The target is a putative pterin-4-alpha-carbinolamine dehydratase from Sphingomonadales, or possibly one domain of it. The binder is a 125-residue nanobody, numbered sequentially rather than by an antibody scheme.

Target sequence: MVERLSELDRDEALDGLTEWDWDESRDAISRRFVFADFNEAFGFMTRVALLAEKADHHPEWSNVWNRVDIVLTTHDAGGLSARDIDMAEAIDALVG

Starting nanobody: QVQLVESGGGVVQTGDSLMLSCTVSGHTLSTLHAGWFRQTPRKQREFVAAILRINDETIYGNSVKGRFTVSRDNAKNMVYLRMNSLKPEDTAVYFCAVRSKSGGPLQSERAYDYWGQGTQVTVSS

A model of the two together, with the target as the first chain:
């Protein structure tokens, strides 16, 4: 069973995820990625999809042309969990 | 060989405006994406702004959005950064960068192939 992060653990984890914005109302984190074109954006999305399937943890996301918006939260936990933090770190590693 | 030279830096007061220029030589700017980054001694290089070759779409870092404007003049092979409402926290060395090849997101310094030497901007209180 995946638990929602405590306020302390959340704040500590978010200190390491400086590019992600925390949405308090949903207890979710989000990041917008902007690429040069659709080919780059879709290639990135394909890599994220493989990570998500391997982890069995899938983002809420959207793509418009060269932009990819990713939102991470854990519905079963009612907010952010360690799974979201792990996924955000993995995504950050893809872009370096 | 591609070279980028920033100019226009200096010492200004809080609330002032300043315009930085970046001269690109050795490559045609209209085929490039261009960006601005800044560096303070204690922090990693921070994304400031970018302008895409396609439709001149612009992207801004959260800390400068609404105050800074990136633009370019392809005929002069120059990239500009207009900085309004300057604050002491905007004090940094500002770097121009361009990218000709596919890569990561334009907010990432690793997406850029060529970099200038930087120009110092100092904002006094």
């Amino acid at each position: 069973m995946v638990e929602r992060l405590s306020e302390l653990d959340r704040d500590e984890a978010l200190d390491g995820l400086t590019e992600w914005d925390w949405d308090e109302s949903r207890d979710a984190i989000s990041r917008r990625f902007v690429f040069a074109d659709f080919n780059e954006a879709f290639g990135f999305m394909t890599r994220v999809a493989l990570l998500a399937e391997k982890a069995d943890h899938h983002p809420e996301w959207s793509n418009v042309w060269n932009r990819v918006d990713i939102v991470l939260t854990t519905h079963d936990a009612g907010g952010l969990s360690a799974r979201d933090i792990d996924m955000a770190e993995a995504i950050d590693a893809l872009v370096g | 060989q591609v070279q980028l030279v920033e100019s226009g830096g200096g010492v200004v007061q809080t609330g002032d405006s300043l315009m930085l220029s970046c001269t690109v030589s050795g490559h045609t700017l209209s085929t490039l994406h261009a960006g601005w980054f800044r560096q303070t001694p204690r922090k990693q290089r921070e994304f400031v702004a970018a302008i895409l070759r396609i439709n001149d779409e612009t992207i801004y870092g959260n800390s400068v959005k609404g105050r800074f404007t990136v633009s370019r003049d392809n005929a002069k092979n120059m990239v500009y950064l207009r900085m309004n409402s300057l604050k002491p926290e905007d004090t940094a060395v500002y770097f121009c960068a361009v990218r000709s090849k596919s890569g990561g997101p334009l907010q990432s310094e690793r997406a850029y192939d060529y970099w200038g030497q930087g120009t110092q901007v100092t904002v006094s209180s």

The site centers on the target's R31–V34 strand and the following loop, F35–D37. Around them lie helical E40 and V95, terminal G96, and the W65–R67 and T18–D21 stretches. At the start, the binder's CDR3 runs along the strand: L106 and Q107 hydrogen-bond to its backbone, P105 rests against target F33, F35 and V95, and R99 forms a salt bridge with target E40.

All structures and binding outcomes here are computed, not measured. Each mutant is compared with the parent, the best design so far.

## Mutant 1

L52V, in CDR2, is predicted to bind more tightly. Leucine only grazes target F35, A36 and N66, and the shorter valine grazes V34 and N66. Framework N62 gains a backbone hydrogen bond to target E19, so the smaller side chain may let the binder settle differently. This mutant becomes the parent.

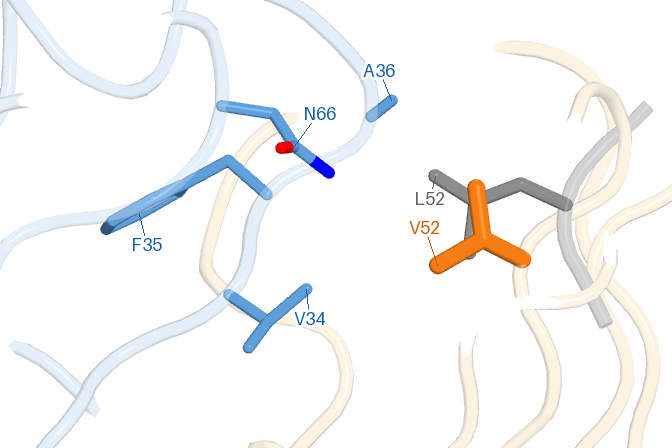
L52V near target V34, F35, A36 and N66, with the old side chain gray, the new one orange and target residues blue. Only one of the repeated predictions is pictured each time, with dashes for its possible hydrogen bonds; the text goes by what most predictions agree on, which may be fewer bonds.

## Mutant 2

K101G with S102G, both in CDR3, is predicted to bind more weakly. Position 101 has no lasting hold on the target either way, and 102 keeps its light touch on target E40. The contacts do not explain the loss, and the parent stays.

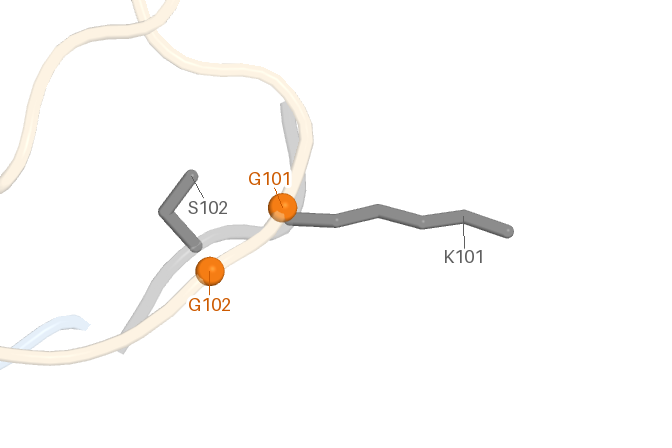
K101G and S102G, with no target residue close enough to draw.

## Mutant 3

Together, V52A, I59M, R99K and S108P are predicted to be severely damaging. The complex cannot be placed reliably, so the new contacts are unknown. In the parent, I59 lies against target V34, R99 pairs with E40, and S108 hydrogen-bonds to the V95 backbone. Proline cannot donate such a bond, but any of the mutations could be responsible.

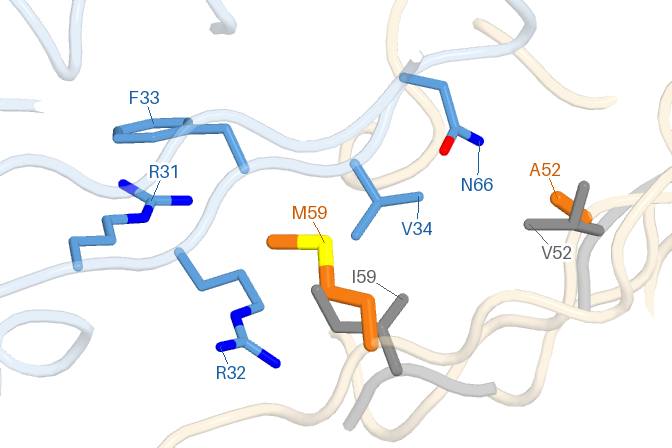
V52A and I59M near target R31–V34 and N66.

## Mutant 4

S102G with R110S is predicted to be damaging. Position 102 still brushes target E40. The long R110 just reaches target V95 and G96, whereas serine reaches only V95. Removing a positive charge near the target's C-terminus may cost something, though its effect cannot be separated from that of S102G.

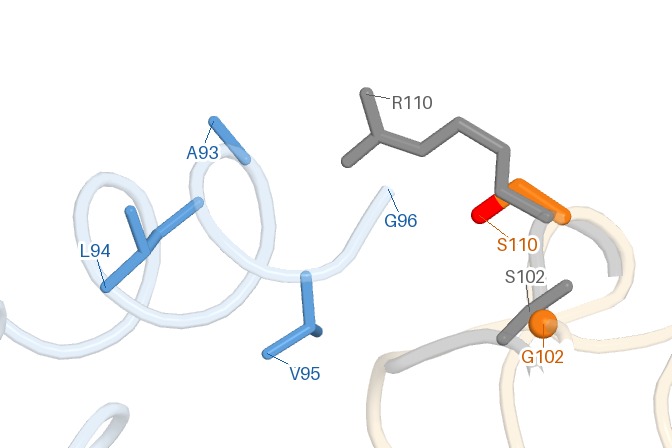
R110S and S102G, with target A93–G96.

## Mutant 5

The CDR3 pair G104F and L106I is predicted to bind more weakly. Glycine lightly touches target F35 and E40, while phenylalanine leans on V95 instead. I106 keeps the backbone bond to target V34 and adds packing there, but binder E57 loses its hydrogen bond to N66. The added hydrophobic contact brings no net benefit, perhaps because the bulk shifts the loop.

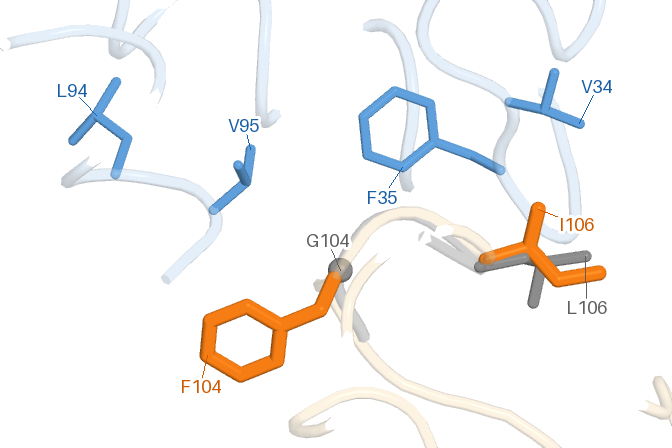
G104F and L106I beside target V34, F35, L94 and V95.

## Mutant 6

I59V, in CDR2, is predicted to be tolerated, with essentially no change in binding. Both branched side chains sit against target V34, so isoleucine's extra carbon appears dispensable. The parent is still mutant 1.

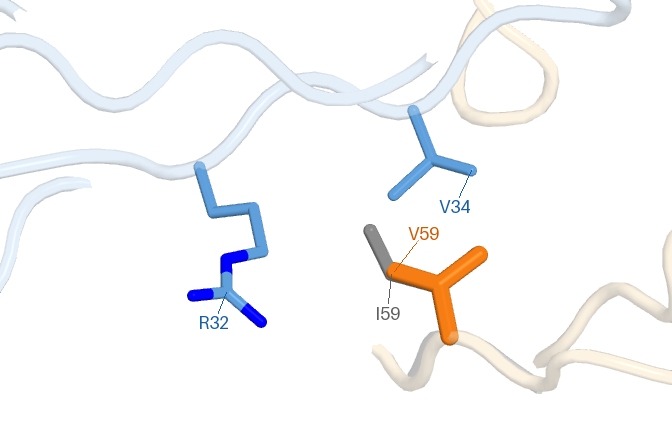
I59V beside target R32 and V34.

## Mutant 7

R99N with S102T is predicted to bind about as tightly as the parent. Asparagine gives up the salt bridge to target E40, while threonine hydrogen-bonds to E40 and presses against it more closely than serine does. Either one contact replaces the other or neither matters much. The pair is not kept.

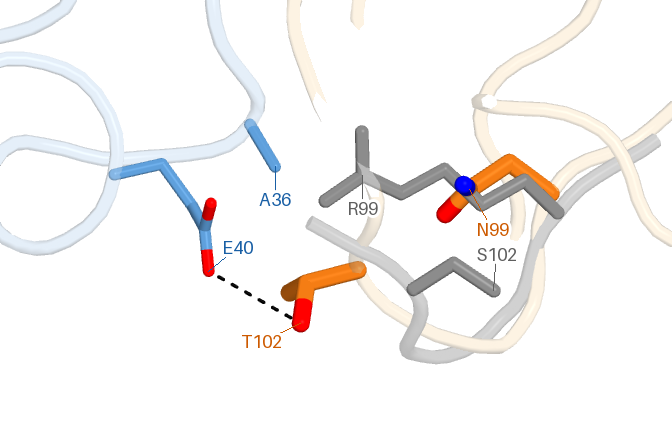
R99N and S102T near target A36 and E40.

## Mutant 8

R99N with P105L is predicted to be advantageous. N99 again lacks the salt bridge and only skims target A36. L105 meets the same target residues as proline, F33, F35 and V95, and its longer, more flexible side chain may fill this hydrophobic patch better.

The interface also rearranges. Binder H33 and R53 gain hydrogen bonds to the A36 backbone, and V52 comes against target W65. An unfavorable approach between binder E46 and target E19 disappears, as do the E57–N66 and N62–E19 bonds. Mutant 7 makes P105L the likelier source of the gain, without isolating it. Both mutations carry forward.

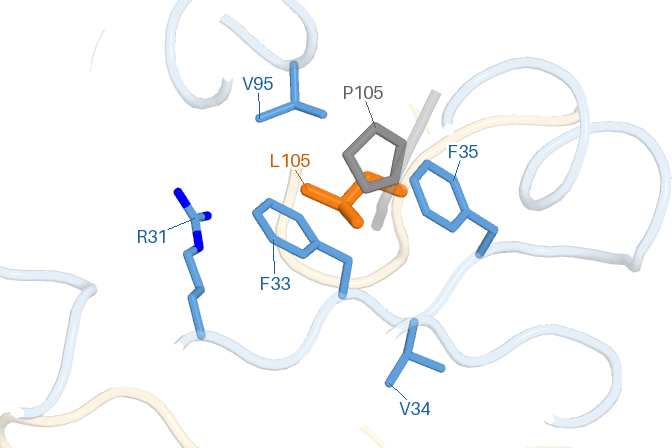
P105L among target R31, F33, V34, F35 and V95.

## Mutant 9

K101G with E109P is predicted to bind more tightly. Neither CDR3 position holds a contact with the target before or after. Proline could stiffen the loop in a useful shape, but the contacts offer no explanation. K101G also appears in the weaker mutant 2, so its effect is uncertain. This is the new parent.

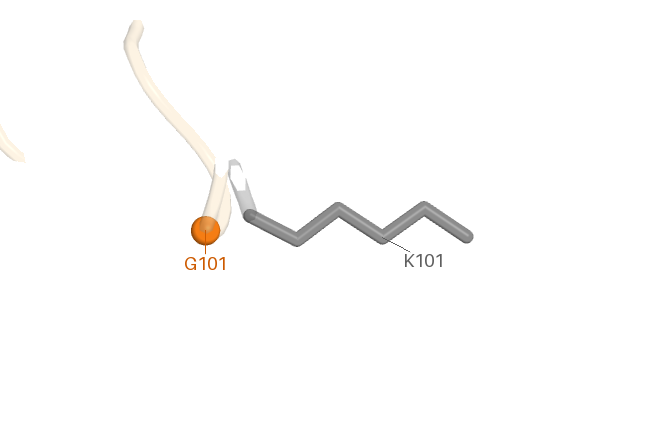
K101G, with no target residue near enough to show.

## Mutant 10

The combination of I59V, S100T, S102G and Y112F is predicted to be advantageous. V59 keeps contact with target V34 but no longer reaches R32. Positions 100 and 112 stay off the target, and 102 still skims A36. Binder N62 regains its backbone bond to E19, while I54 leaves target W65.

No single mutation can take the credit. I59V alone was neutral earlier, and S102G, present in two weaker mutants, is evidently acceptable here. All four carry forward.

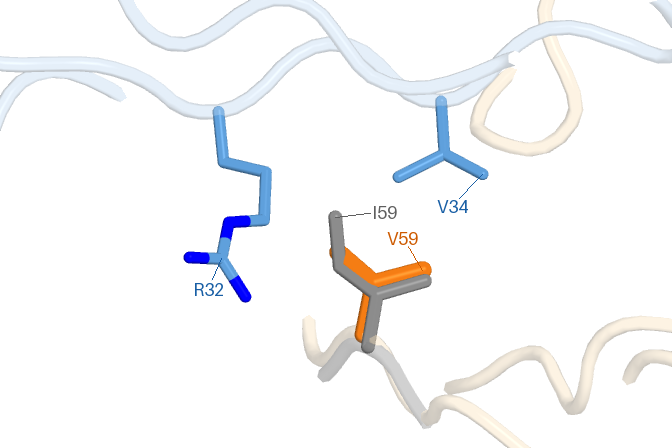
I59V next to target R32 and V34.

## Mutant 11

R53E with V59I, both in CDR2, is predicted to bind more weakly. R53 lies against target W65, an arrangement that suits arginine's flat, positive group and an aromatic ring. Glutamate loses that contact, although binder I54 picks up W65 and I59 regains R32. Because isoleucine and valine were interchangeable in mutant 6, R53E is the likelier cause.

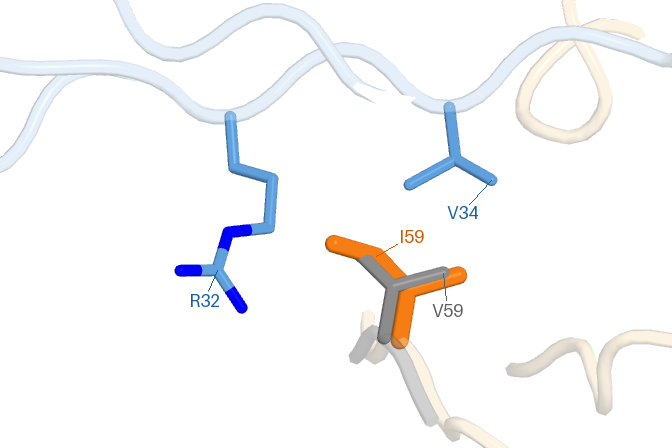
V59I alongside target R32 and V34.

## Mutant 12

V52L with L105P restores two starting residues and is predicted to bind far more weakly. L52 contacts target V34 instead of W65, and P105 keeps F35 and V95 but loses F33. Binder R53 leaves W65, and E57 loses its salt bridge to R32 and its packing against R67. A new bond from S108 to the V95 backbone does not compensate. Mutant 10 remains the parent.

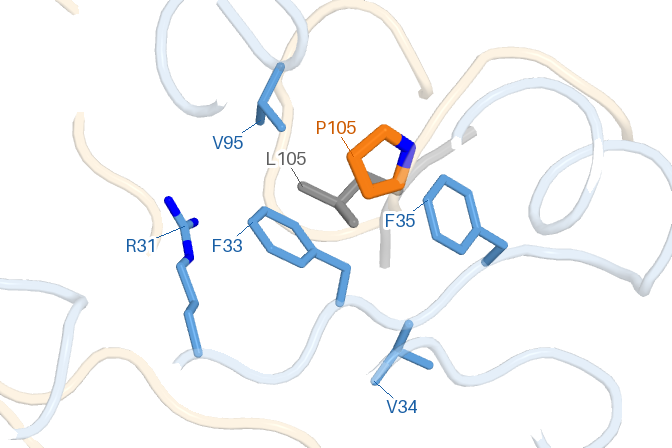
L105P with target R31, F33–F35 and V95.

## Mutant 13

V52L with L105I is predicted to be strongly damaging. Isoleucine still reaches target F33, F35 and V95, but L52 again trades W65 for V34. R53 also leaves W65, while I54 moves onto it and N62 bonds to the E19 backbone. The result agrees with mutant 1 in favoring valine at 52, though isoleucine's branching near the backbone may also fit poorly at 105.

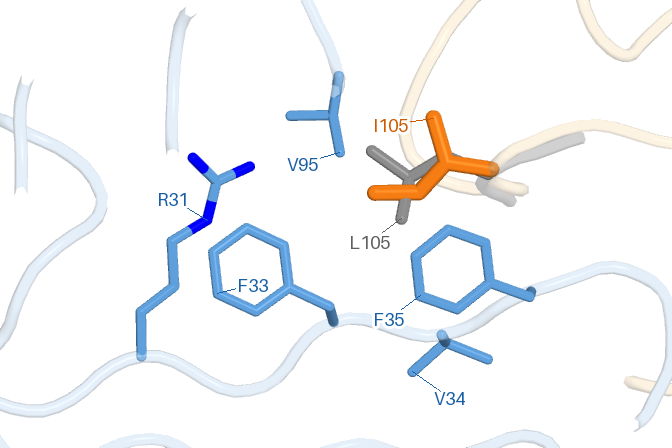
L105I with target R31, F33–F35 and V95.

## Mutant 14

For L105P with R110H, the prediction is much weaker binding. Proline retains the contacts with target F33, F35 and V95. The shorter histidine loses arginine's hydrogen bond to the V95 backbone and only brushes V95 and G96. In CDR2, V52 and R53 leave W65 and E57 loses its salt bridge to R32, despite new contacts from I54, N62 and S108. Changes in CDR3 thus seem to affect how CDR2 sits.

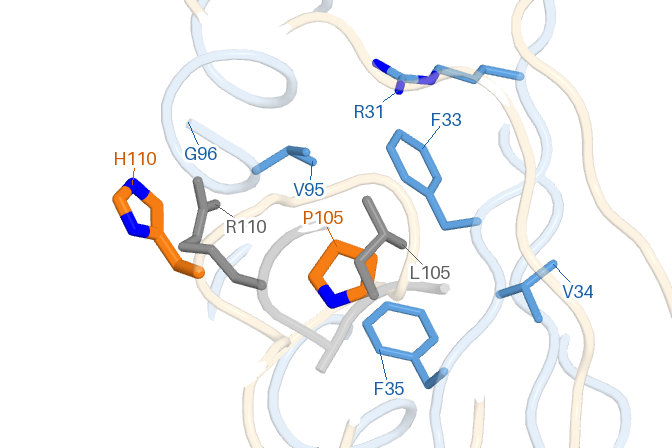
L105P and R110H near target F33, F35, V95 and G96.

## Mutant 15

R53K, G103S, G104Q and L106V together are predicted to be highly damaging, and no dependable binding arrangement emerges. In the parent, G104 uses its backbone to bond to target A36 and E40. L106 pairs with the V34 backbone and covers V34, F35 and A36. Side chains at 103 and 104 may crowd this close approach, and valine offers less reach, but the cause remains unresolved.

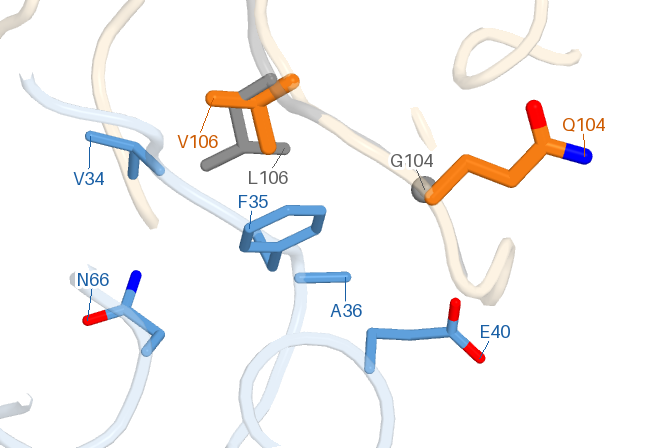
G104Q and L106V near target V34–A36, E40 and N66.

## Mutant 16

N99G with R110H is predicted to bind far more weakly. Position 99 loses its faint contact with target A36, and 110 loses its bond to the V95 backbone. Binder H33 no longer bonds to A36, and R53 leaves W65, while I54 and N62 gain contacts. Every mutant replacing R110 fares worse, suggesting that its reach or charge matters, although it never changes alone.

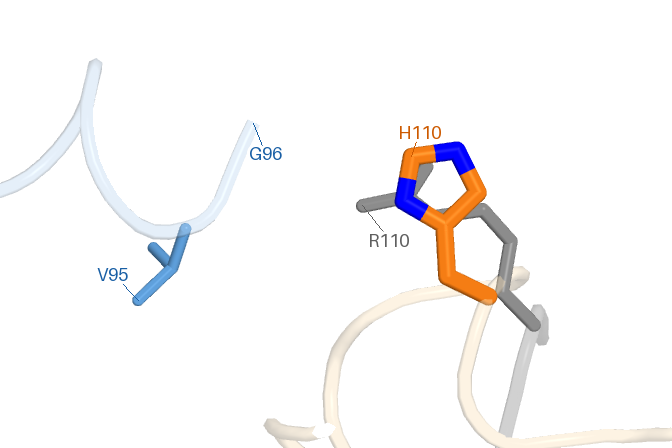
R110H beside target V95 and G96.

## Mutant 17

R53K with L105P is predicted to be very damaging. Lysine keeps the charge but not the contact with target W65. Proline still meets F33, F35 and V95, yet G104 and L106 lose their hold on A36, and R110 loses its bond to V95. N62 and S108 gain hydrogen bonds, but the parent stays. Every return to P105 accompanies a large predicted loss, always with another mutation, which suggests that leucine helps seat the whole loop.

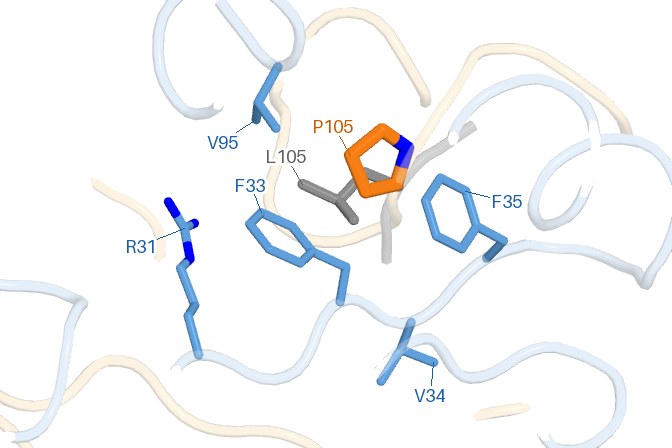
L105P against target F33, F35 and V95, with R31 and V34 nearby.

## The overall best design

Mutant 10 is the best design and is predicted to bind far more tightly than the start, with a confidently modelled interface. It carries L52V, I59V, R99N, S100T, K101G, S102G, P105L, E109P and Y112F.

Final sequence: QVQLVESGGGVVQTGDSLMLSCTVSGHTLSTLHAGWFRQTPRKQREFVAAIVRINDETVYGNSVKGRFTVSRDNAKNMVYLRMNSLKPEDTAVYFCAVNTGGGGLLQSPRAFDYWGQGTQVTVSS

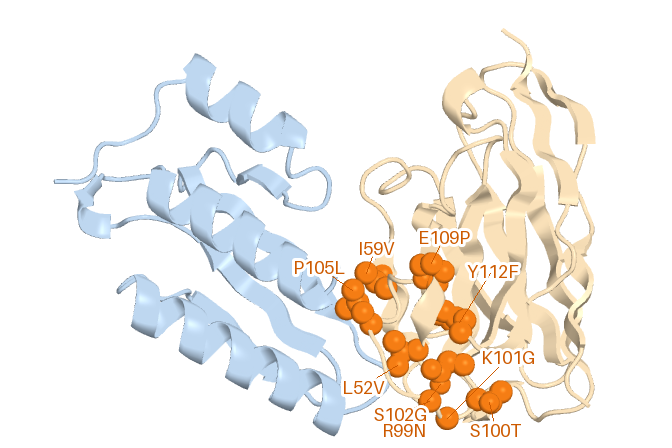
The final complex, with the target pale blue, the binder pale orange and side chains that differ from the start as orange spheres.

## What this target wants

The predictions favor a CDR3 that hydrogen-bonds along the target's R32–A36 backbone through G104, L106 and Q107, with H33 of CDR1 also holding A36. They favor leucine at 105 for the F33, F35 and V95 patch, glycine at 104 for a close approach, and arginine at 110 to reach the V95 backbone. The starting salt bridge to target E40 appears dispensable.

In CDR2, they favor valine at 52 and arginine at 53 against target W65, and valine or isoleucine at 59 against V34. Binder E57 pairs with target R32 and R67, and framework N62 and K65 engage the T18–D21 stretch, though these positions are never mutated.

The predictions argue against leucine at 52, proline at 105, bulk at 104, and replacing R53 or R110. Only the preference at 52 and the tolerance at 59 come from single mutations, and the rest is inferred from combinations.